# An antibody against a Roadblock/LC7 protein: leucines at the meeting of the chain ends

A leucine on the target's N-terminal helix lay at the heart of the site, with other leucines nearby, lysines around the rim and the two ends of the chain alongside. The target was a putative regulator of Ras-like GTPase activity (Roadblock/LC7/MglB family) from Rhodanobacteraceae, possibly one domain of the full protein, and the binder was an antibody Fv. All structures and binding effects described here were computed, and none was measured.

Target sequence: MSKVRPAKLSRELARKVLEGYGEVAGVQCAVLFSSDGFEIASHAADAAASARLAAIGSSLAALGTALAGEAGLGDFERTTIESNGGAVTIMRVGSSRSMSLAVVAGKDAVLGQLLWATQRCCQALAKLLDP

Starting antibody: VH: EVQLVESGGGLVQPGGSLRLSCAASGFTLDEYIMHWVRQAPGKGLEWVGWIFSKADLTNYADSVKGRFTISADTSKNTAYLQMNSLRAEDTAVYYCARNHERLDPYKQSNLYIGYWGQGTLVTVSS VL: DIQMTQSPSSLSASVGDRVTITCRASQDIGDDLAWYQQKPGKAPKLLIYSADKLQSGVPSRFSGSGSGTDFTLTISSLQPEDFATYYCQQGFGLPLTFGQGTKVEIK

Co-folded model of the target and the binder:
Amino acid sequence: MSKVRPAKLSRELARKVLEGYGEVAGVQCAVLFSSDGFEIASHAADAAASARLAAIGSSLAALGTALAGEAGLGDFERTTIESNGGAVTIMRVGSSRSMSLAVVAGKDAVLGQLLWATQRCCQALAKLLDP
Amino acid sequence: EVQLVESGGGLVQPGGSLRLSCAASGFTLDEYIMHWVRQAPGKGLEWVGWIFSKADLTNYADSVKGRFTISADTSKNTAYLQMNSLRAEDTAVYYCARNHERLDPYKQSNLYIGYWGQGTLVTVSS
Amino acid sequence: DIQMTQSPSSLSASVGDRVTITCRASQDIGDDLAWYQQKPGKAPKLLIYSADKLQSGVPSRFSGSGSGTDFTLTISSLQPEDFATYYCQQGFGLPLTFGQGTKVEIK
């Protein structure tokens, strides 16, 4: 049996989905990753930075899952970290594969638009990757 | 009994527009990458672009990027090629084609063309 | 772009001959290579995919081999219905690209 990770062609297609959503105003970086911190696809200027974001994002999602479970709230869906330089949103992608999308946006991004665009991106990725 | 039937070809002046249709039967269109390939008279094959309609993904050859748009209507099981700003060098037989294998994200899949339509001729001439 | 170069551009052969057509990629494409047959006035038809796998319904006299940059299509015993133009195509990268074609004529 193959590993849980998507095959090469599907990772290339996921990158194209991310590129389309990278054109949303204020988005600097988008990274799709697995629960073990594997970078599945990214749209970023710096490949080393996207790999680090995948690793950090997977740890944050794991902590979010643990916190939601301890609080009796069920499964992790998303988290948003707002700062004076912008925001990072991490959302769960699909239901069967434990994948997440991290999106980094600058200070001029409108948070509601960012969340909406990130959700649409997650839906497209799930249609591609979550059979 | 996979079938692909192109239509909409014809004569058009430079700068004009034309929409080609590809009616598919024997399979569900959004399960496969769909290609357009063209062949100028007496020449070889040139890939034009693709669509994977399930995820609303398209890709285009540089020669047509910005001028051509590939789309699909899954309720009609039909793909489309909208051609704008046509040039004499766009004169060709245009083939609609289905990728060989269904896209499975966790199995190796390659970009081979398993089935071709009969083609429709587009002539761009003053 | 990955360039695909076929050799020869044309050939003539007799019924029963073994025919070999080669295709060279400008970079390593693994086994991501397909072969197509096109008869005059008809659409292309897939013969071989993944360099060496025979498409369903294609006669067993057709075979493919190779990997990396050098690929071969072989017709073990040429038949009158095999006169056609043959194209290779790489599926490794975008844009998808085809060889220029090899015309096979029967003597």

Antibody residues carry H: for the heavy chain or L: for the light chain, and are numbered sequentially along each. Residues without a prefix belong to the target, including that central leucine, L13.

In the starting model, H:W50 and H:L57 of CDR-H2 rested against L13, while H:F52 met L128 on the C-terminal helix. CDR-H3 reached L9 and both ends of the target chain. Each variant was made from the running best, initially this design, and compared with it.

## The tip of CDR-H3

H:P105I + L:L94I was predicted to weaken binding greatly. H:P105 had lain against L129 and P131, with its backbone hydrogen-bonded to that of A7, whereas L:L94 in CDR-L3 had only grazed K16. The variant could not be placed reliably on the target, so its contacts were unknown. Proline restricts the backbone and may have held the loop in a suitable shape, but the two mutations were not separated. Neither was kept.

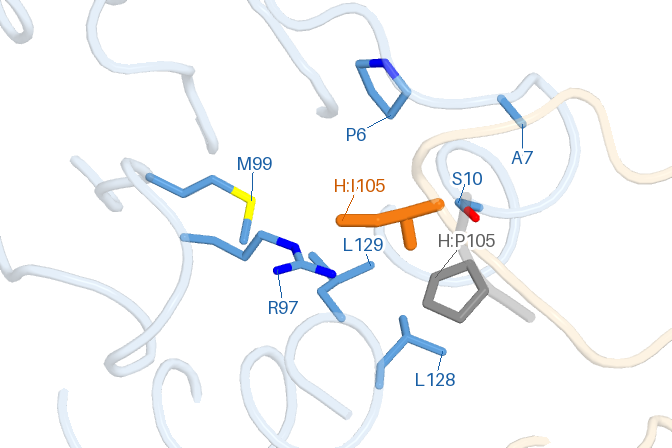
H:P105I near target residues A7, L128 and L129, with the old side chain in gray, the new one in orange and the target's residues in blue. Throughout, dashed lines are the polar contacts of just the one model drawn; some don't hold up in repeat predictions, and the text doesn't count them.

A large loss of predicted binding followed H:Y106R. The tyrosine had covered V4, R5 and P6, touched R97 and formed a hydrogen bond to the backbone of L129, linking the two ends of the target. With arginine, no dependable pose emerged. The mutation removed a broad aromatic surface and put a positive charge where R5 and R97 lay close, either of which could account for the loss. Tyrosine stayed.

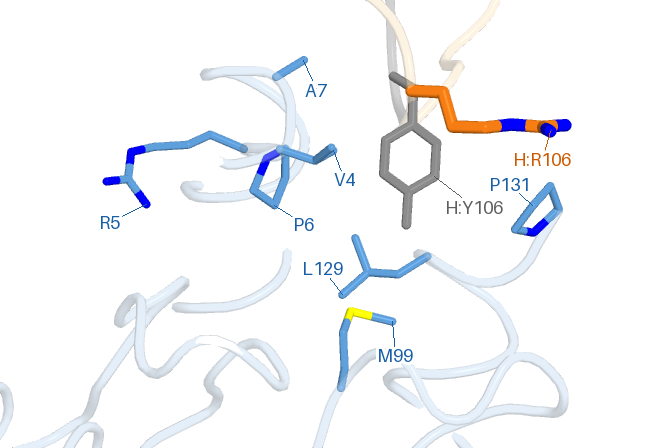
H:Y106R with target residues V4, R5, P6 and L129.

## CDR-H2 and the C-terminal helix

H:A55I was predicted to strengthen binding greatly. Alanine had scarcely reached A124 and L128, but isoleucine settled against both and against K127. Elsewhere, H:W50 gained contact with K16 and H:Y106 with L129. The branched side chain probably filled space that a methyl group had left open, covering nonpolar surface that can include the hydrocarbon stem of a lysine. This variant became the running best.

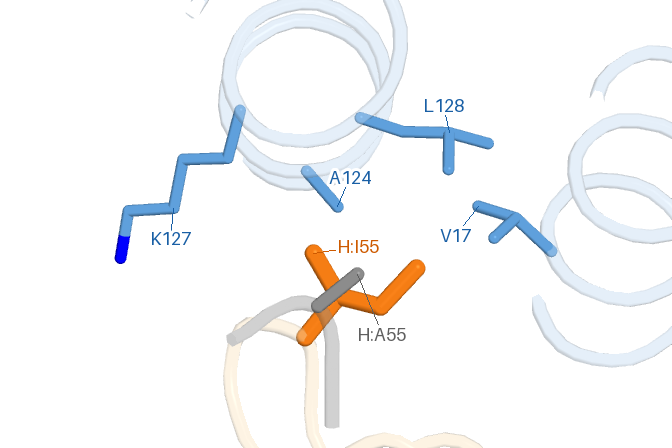
H:A55I with target residues A124, K127 and L128.

## CDR-H3 along the N-terminal helix

With H:S109D, binding was predicted to weaken. Serine and aspartate both merely brushed L9, and H:W50 lost its contact with K16. The local contacts explained little, although a carboxylate beside a leucine may give up some hydration without finding a partner. The mutation was dropped.

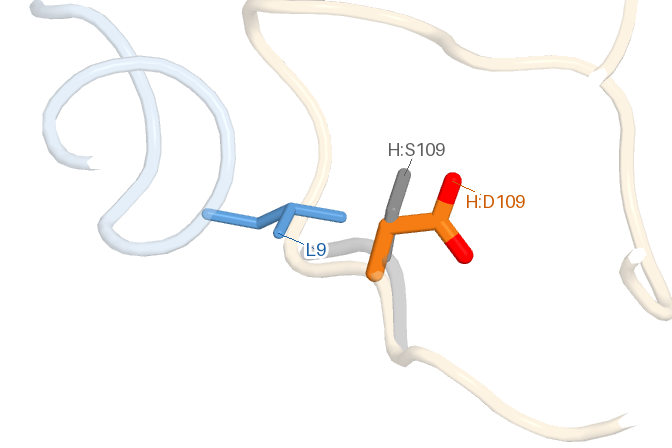
H:S109D beside target residue L9.

The pair H:L103Y + H:Q108E was predicted to strengthen binding. H:L103 had touched L9 and L13. Tyrosine gave up L9 but spanned L13 and L128, and formed hydrogen bonds to S10 and the backbone of L128. At H:108, glutamine had only skimmed A7, whereas glutamate lay against it and hydrogen-bonded to the backbone of K8. H:I33 also gained contact with L13, while the contacts of H:W50 with K16 and H:Y106 with L129 lapsed.

Tyrosine appeared well suited to this spot, offering a ring to the leucines and a hydroxyl to the polar groups beside them. The gain could not be assigned to either mutation alone, however, and both entered the running best.

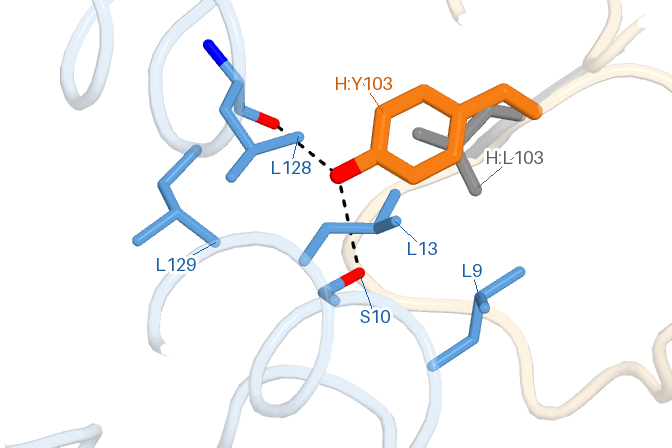
H:L103Y with target residues L9, S10, L13 and L128.

## The edges of CDR-H1 and CDR-H2

H:L29F left predicted binding essentially unchanged. Neither side chain at this CDR-H1 position made a lasting contact with the target. H:F52 picked up L13 and H:K54 picked up K127, while H:I33 lost L13, so these indirect shifts brought no net benefit. The running best retained leucine.

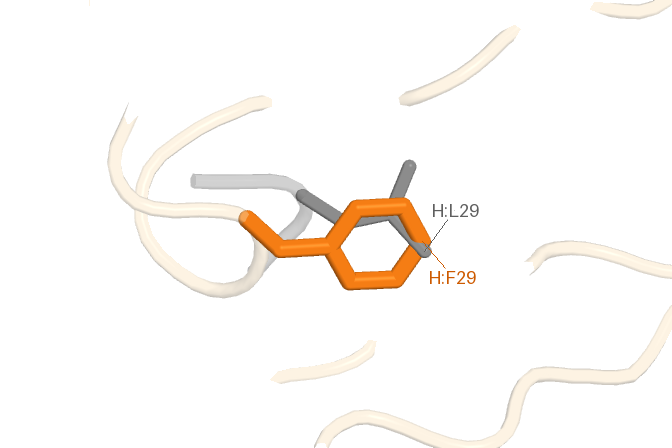
H:L29F, with no target residue close enough to be drawn.

For H:S53A + H:K54L, the prediction was about the same binding as before. H:53 had no persistent contact as serine or alanine. Leucine at H:54 leaned on K127, which lysine had only grazed, and H:F52 gained L13. Replacing a lysine near another lysine might have seemed attractive, but flexible charges at a rim can often avoid each other in water. The pair was not carried forward.

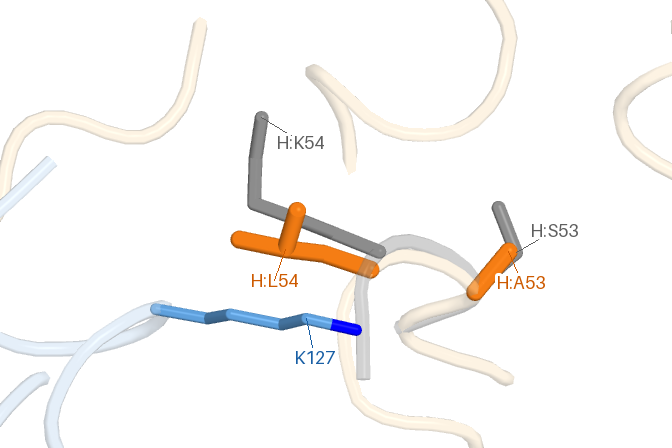
H:K54L and H:S53A with target residue K127.

## The surface around K8, L9 and L13

H:E108I + H:L111R was predicted to weaken binding sharply. Isoleucine at H:108 lost the hydrogen bond to the K8 backbone and kept only a faint contact with A7. Arginine at H:111 still lay against L9, as leucine had, and formed a salt bridge with E12, but it also brought its positive charge close to K8. H:I33 lost L13.

Repulsion from K8 and the cost of placing a charge against L9 may have outweighed the salt bridge, though the change at H:108 could also have contributed. Both mutations were discarded.

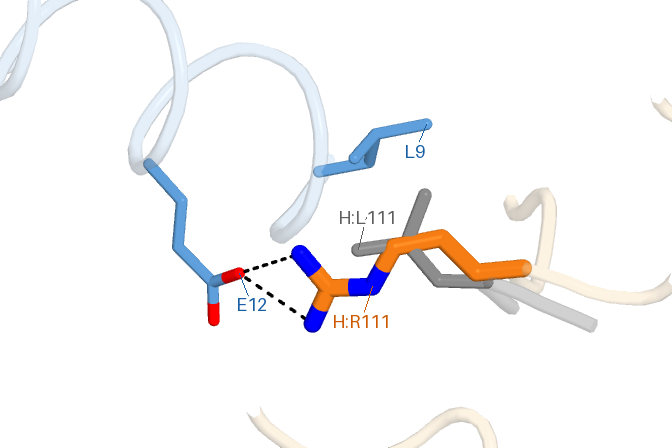
H:L111R with target residues L9 and E12.

Predicted binding fell steeply with H:F52Q + H:L57F. Glutamine at H:52 made no steady contact where phenylalanine had met L128. Phenylalanine at H:57 kept L13 and V17 but lost K16. Although H:Y106 regained L129, H:I33 came away from L13, and H:Y103 from both L13 and L128. This suggested a wider disturbance of the hydrophobic centre, caused by the loss of one ring, the bulk of the other, or both. The running best stood.

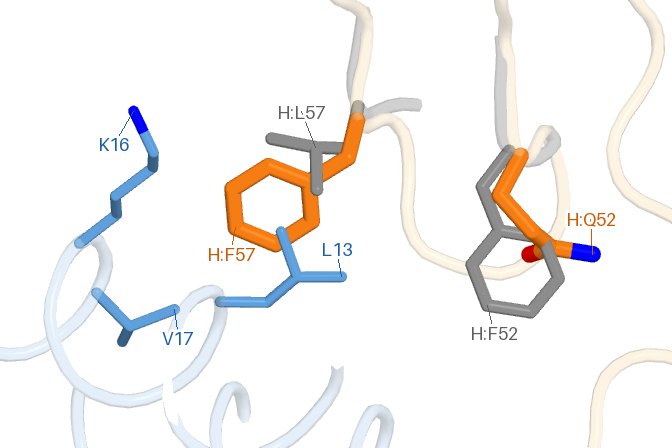
H:L57F and H:F52Q with target residues L13, K16 and V17, the old binder laid onto the new pose.

H:Y103W + L:F92D was predicted to weaken binding. Tryptophan touched L9, S10, L13 and L128 and preserved the hydrogen bond to the L128 backbone, but lost tyrosine's bond to S10. In CDR-L3, the backbone hydrogen bond from L:F92 to K8 gave way to a salt bridge from the new aspartate. Meanwhile L:D32 lost its own salt bridge with K8, and H:I33 lost L13.

K8 had thus exchanged one acidic partner for another, which probably added little, and the larger ring came with the loss of a hydrogen bond. Their separate effects remained unknown, and neither mutation was adopted.

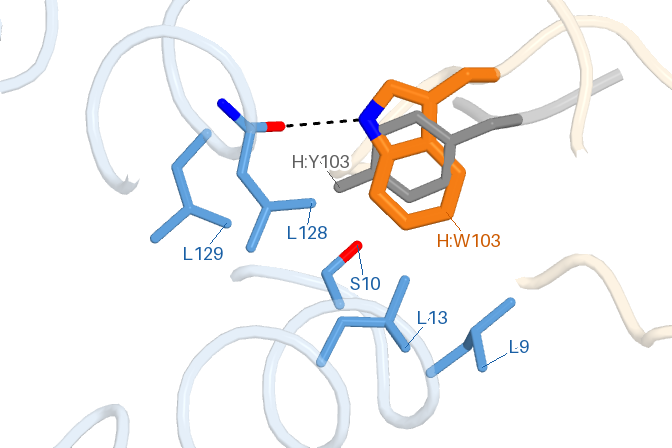
H:Y103W with target residues L9, S10, L13 and L128.

## The C-terminal helix and its tail

Combining H:I55E + H:P105L was predicted to weaken binding severely. H:I55 had rested on K127 and L128. H:P105 had met L129 and P131, with its backbone hydrogen-bonded to A7 and S10. The new complex was too uncertain for its contacts to be read. Glutamate could in principle pair with K127, but would cover L128 poorly, and leucine lacks proline's backbone restraint. As with the earlier replacement of this proline, an accompanying mutation left the cause unresolved. The pair was rejected.

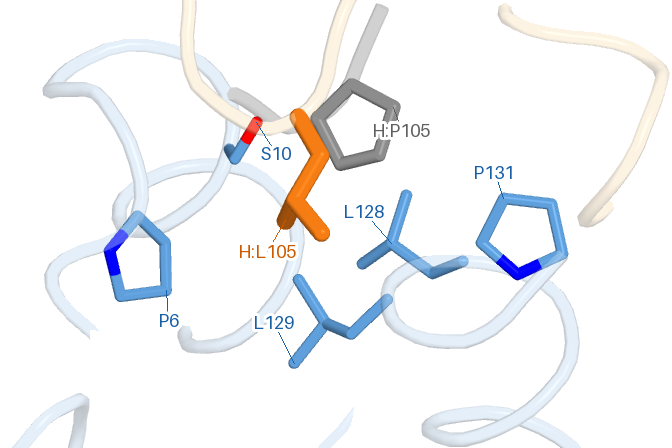
H:P105L with target residues P6, S10, L129 and P131.

## The flanks of CDR-H3

H:S53A + H:E108D made no appreciable difference to predicted binding. H:53 again stayed clear of the target. The shorter aspartate only brushed A7 and K8, without glutamate's hydrogen bond to the K8 backbone. That bond therefore seemed dispensable, at least while the negative charge remained. The running best was unchanged.

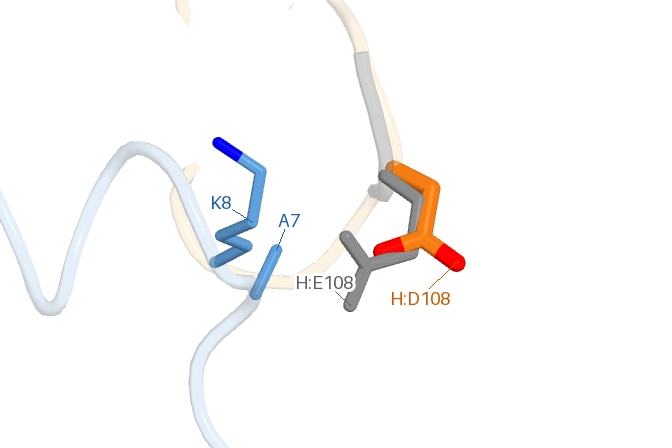
H:E108D with target residues A7 and K8.

Binding was predicted to stay about level with H:E101F + H:K107E. H:101 made no stable contact as glutamate or phenylalanine, and H:107 just grazed A7 with either charge. H:I33 lost L13. Even such marked changes of chemistry probably mattered little because the side chains hardly engaged the target. Neither was retained.

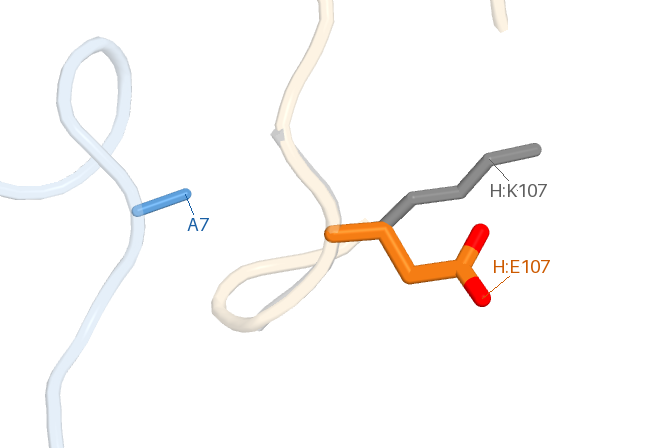
H:K107E beside target residue A7.

H:I33L + H:S109W was predicted neither to strengthen nor to weaken binding noticeably. Where serine had only skimmed L9, tryptophan lay across L9, S10 and L13 and hydrogen-bonded to S10. In CDR-H1, however, leucine at H:33 kept just a slight touch on L13, whereas isoleucine had met both L9 and L13. H:Y106 gained L129, but the H:E108 hydrogen bond and the L:D32 salt bridge to K8 both disappeared. Gains and losses may have cancelled, and the variant was set aside.

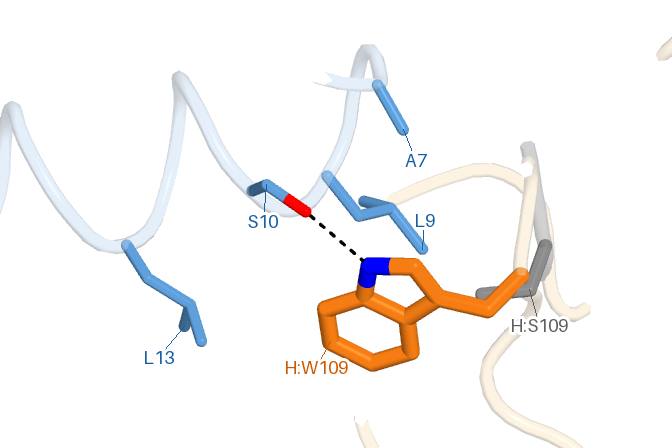
H:S109W with target residues A7, L9, S10 and L13.

H:S109Q + L:P95D was predicted to strengthen binding. Glutamine reached far enough to rest against L9, while L:95 in CDR-L3 had no lasting target contact before or after. H:W50 regained K16, and H:N59 both touched that lysine and hydrogen-bonded to it. H:E108 lost its bond to the K8 backbone.

Glutamine may have offered L9 more surface than serine without the charge of aspartate. L:P95D might equally have acted indirectly, by adjusting its loop or adding negative charge near a basic site. Both mutations were carried into the running best.

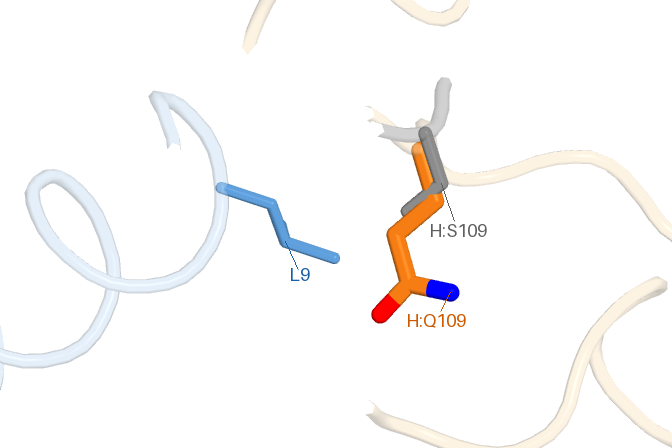
H:S109Q beside target residue L9.

## The whole interface

The best design overall carried H:A55I + H:L103Y + H:Q108E + H:S109Q + L:P95D. It was predicted to bind far more strongly than the starting antibody, and its interface was modelled with confidence.

Final antibody: VH: EVQLVESGGGLVQPGGSLRLSCAASGFTLDEYIMHWVRQAPGKGLEWVGWIFSKIDLTNYADSVKGRFTISADTSKNTAYLQMNSLRAEDTAVYYCARNHERYDPYKEQNLYIGYWGQGTLVTVSS VL: DIQMTQSPSSLSASVGDRVTITCRASQDIGDDLAWYQQKPGKAPKLLIYSADKLQSGVPSRFSGSGSGTDFTLTISSLQPEDFATYYCQQGFGLDLTFGQGTKVEIK

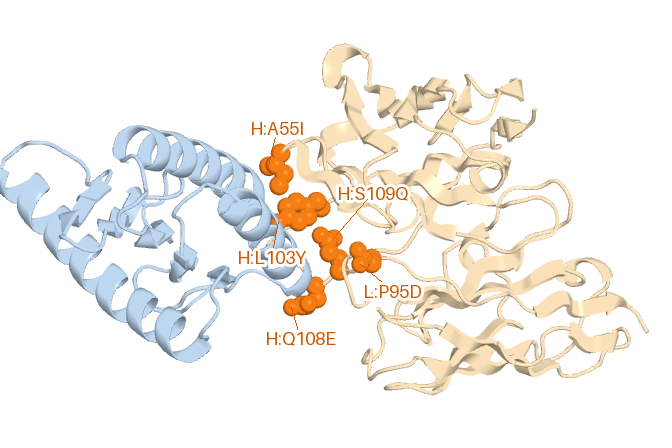
The whole final complex, with the target in pale blue, the binder in pale orange and the side chains that differ from the start as orange spheres.

The predictions favored hydrophobic cover across the two helices. H:I33, H:W50 and H:L57 met L13, while H:F52 and H:I55 met L128. The clearest single gain came from a branched nonpolar side chain at H:55. Tyrosine at H:103 joined these patches and hydrogen-bonded to the target backbone. At the chain ends, the models favored keeping the aromatic H:Y106 and, on less direct evidence, the rigid H:P105.

Beside L9, the favored side chains were uncharged: leucine at H:111 and glutamine at H:109. At the rim, the preferred design gave K8 an acidic partner in L:D32 and a backbone hydrogen bond from L:F92, and gave K16 a polar partner in H:N59. H:108 appeared to accept either acidic residue.

The predictions argued against arginine at H:106 and aspartate at H:109. More tentatively, because the mutations came in pairs, they disfavored replacing H:P105, putting a charge at H:55 or H:111, and reshaping the hydrophobic pair H:F52 and H:L57. New salt bridges and larger rings brought no predicted gain in variants that also gave up established contacts.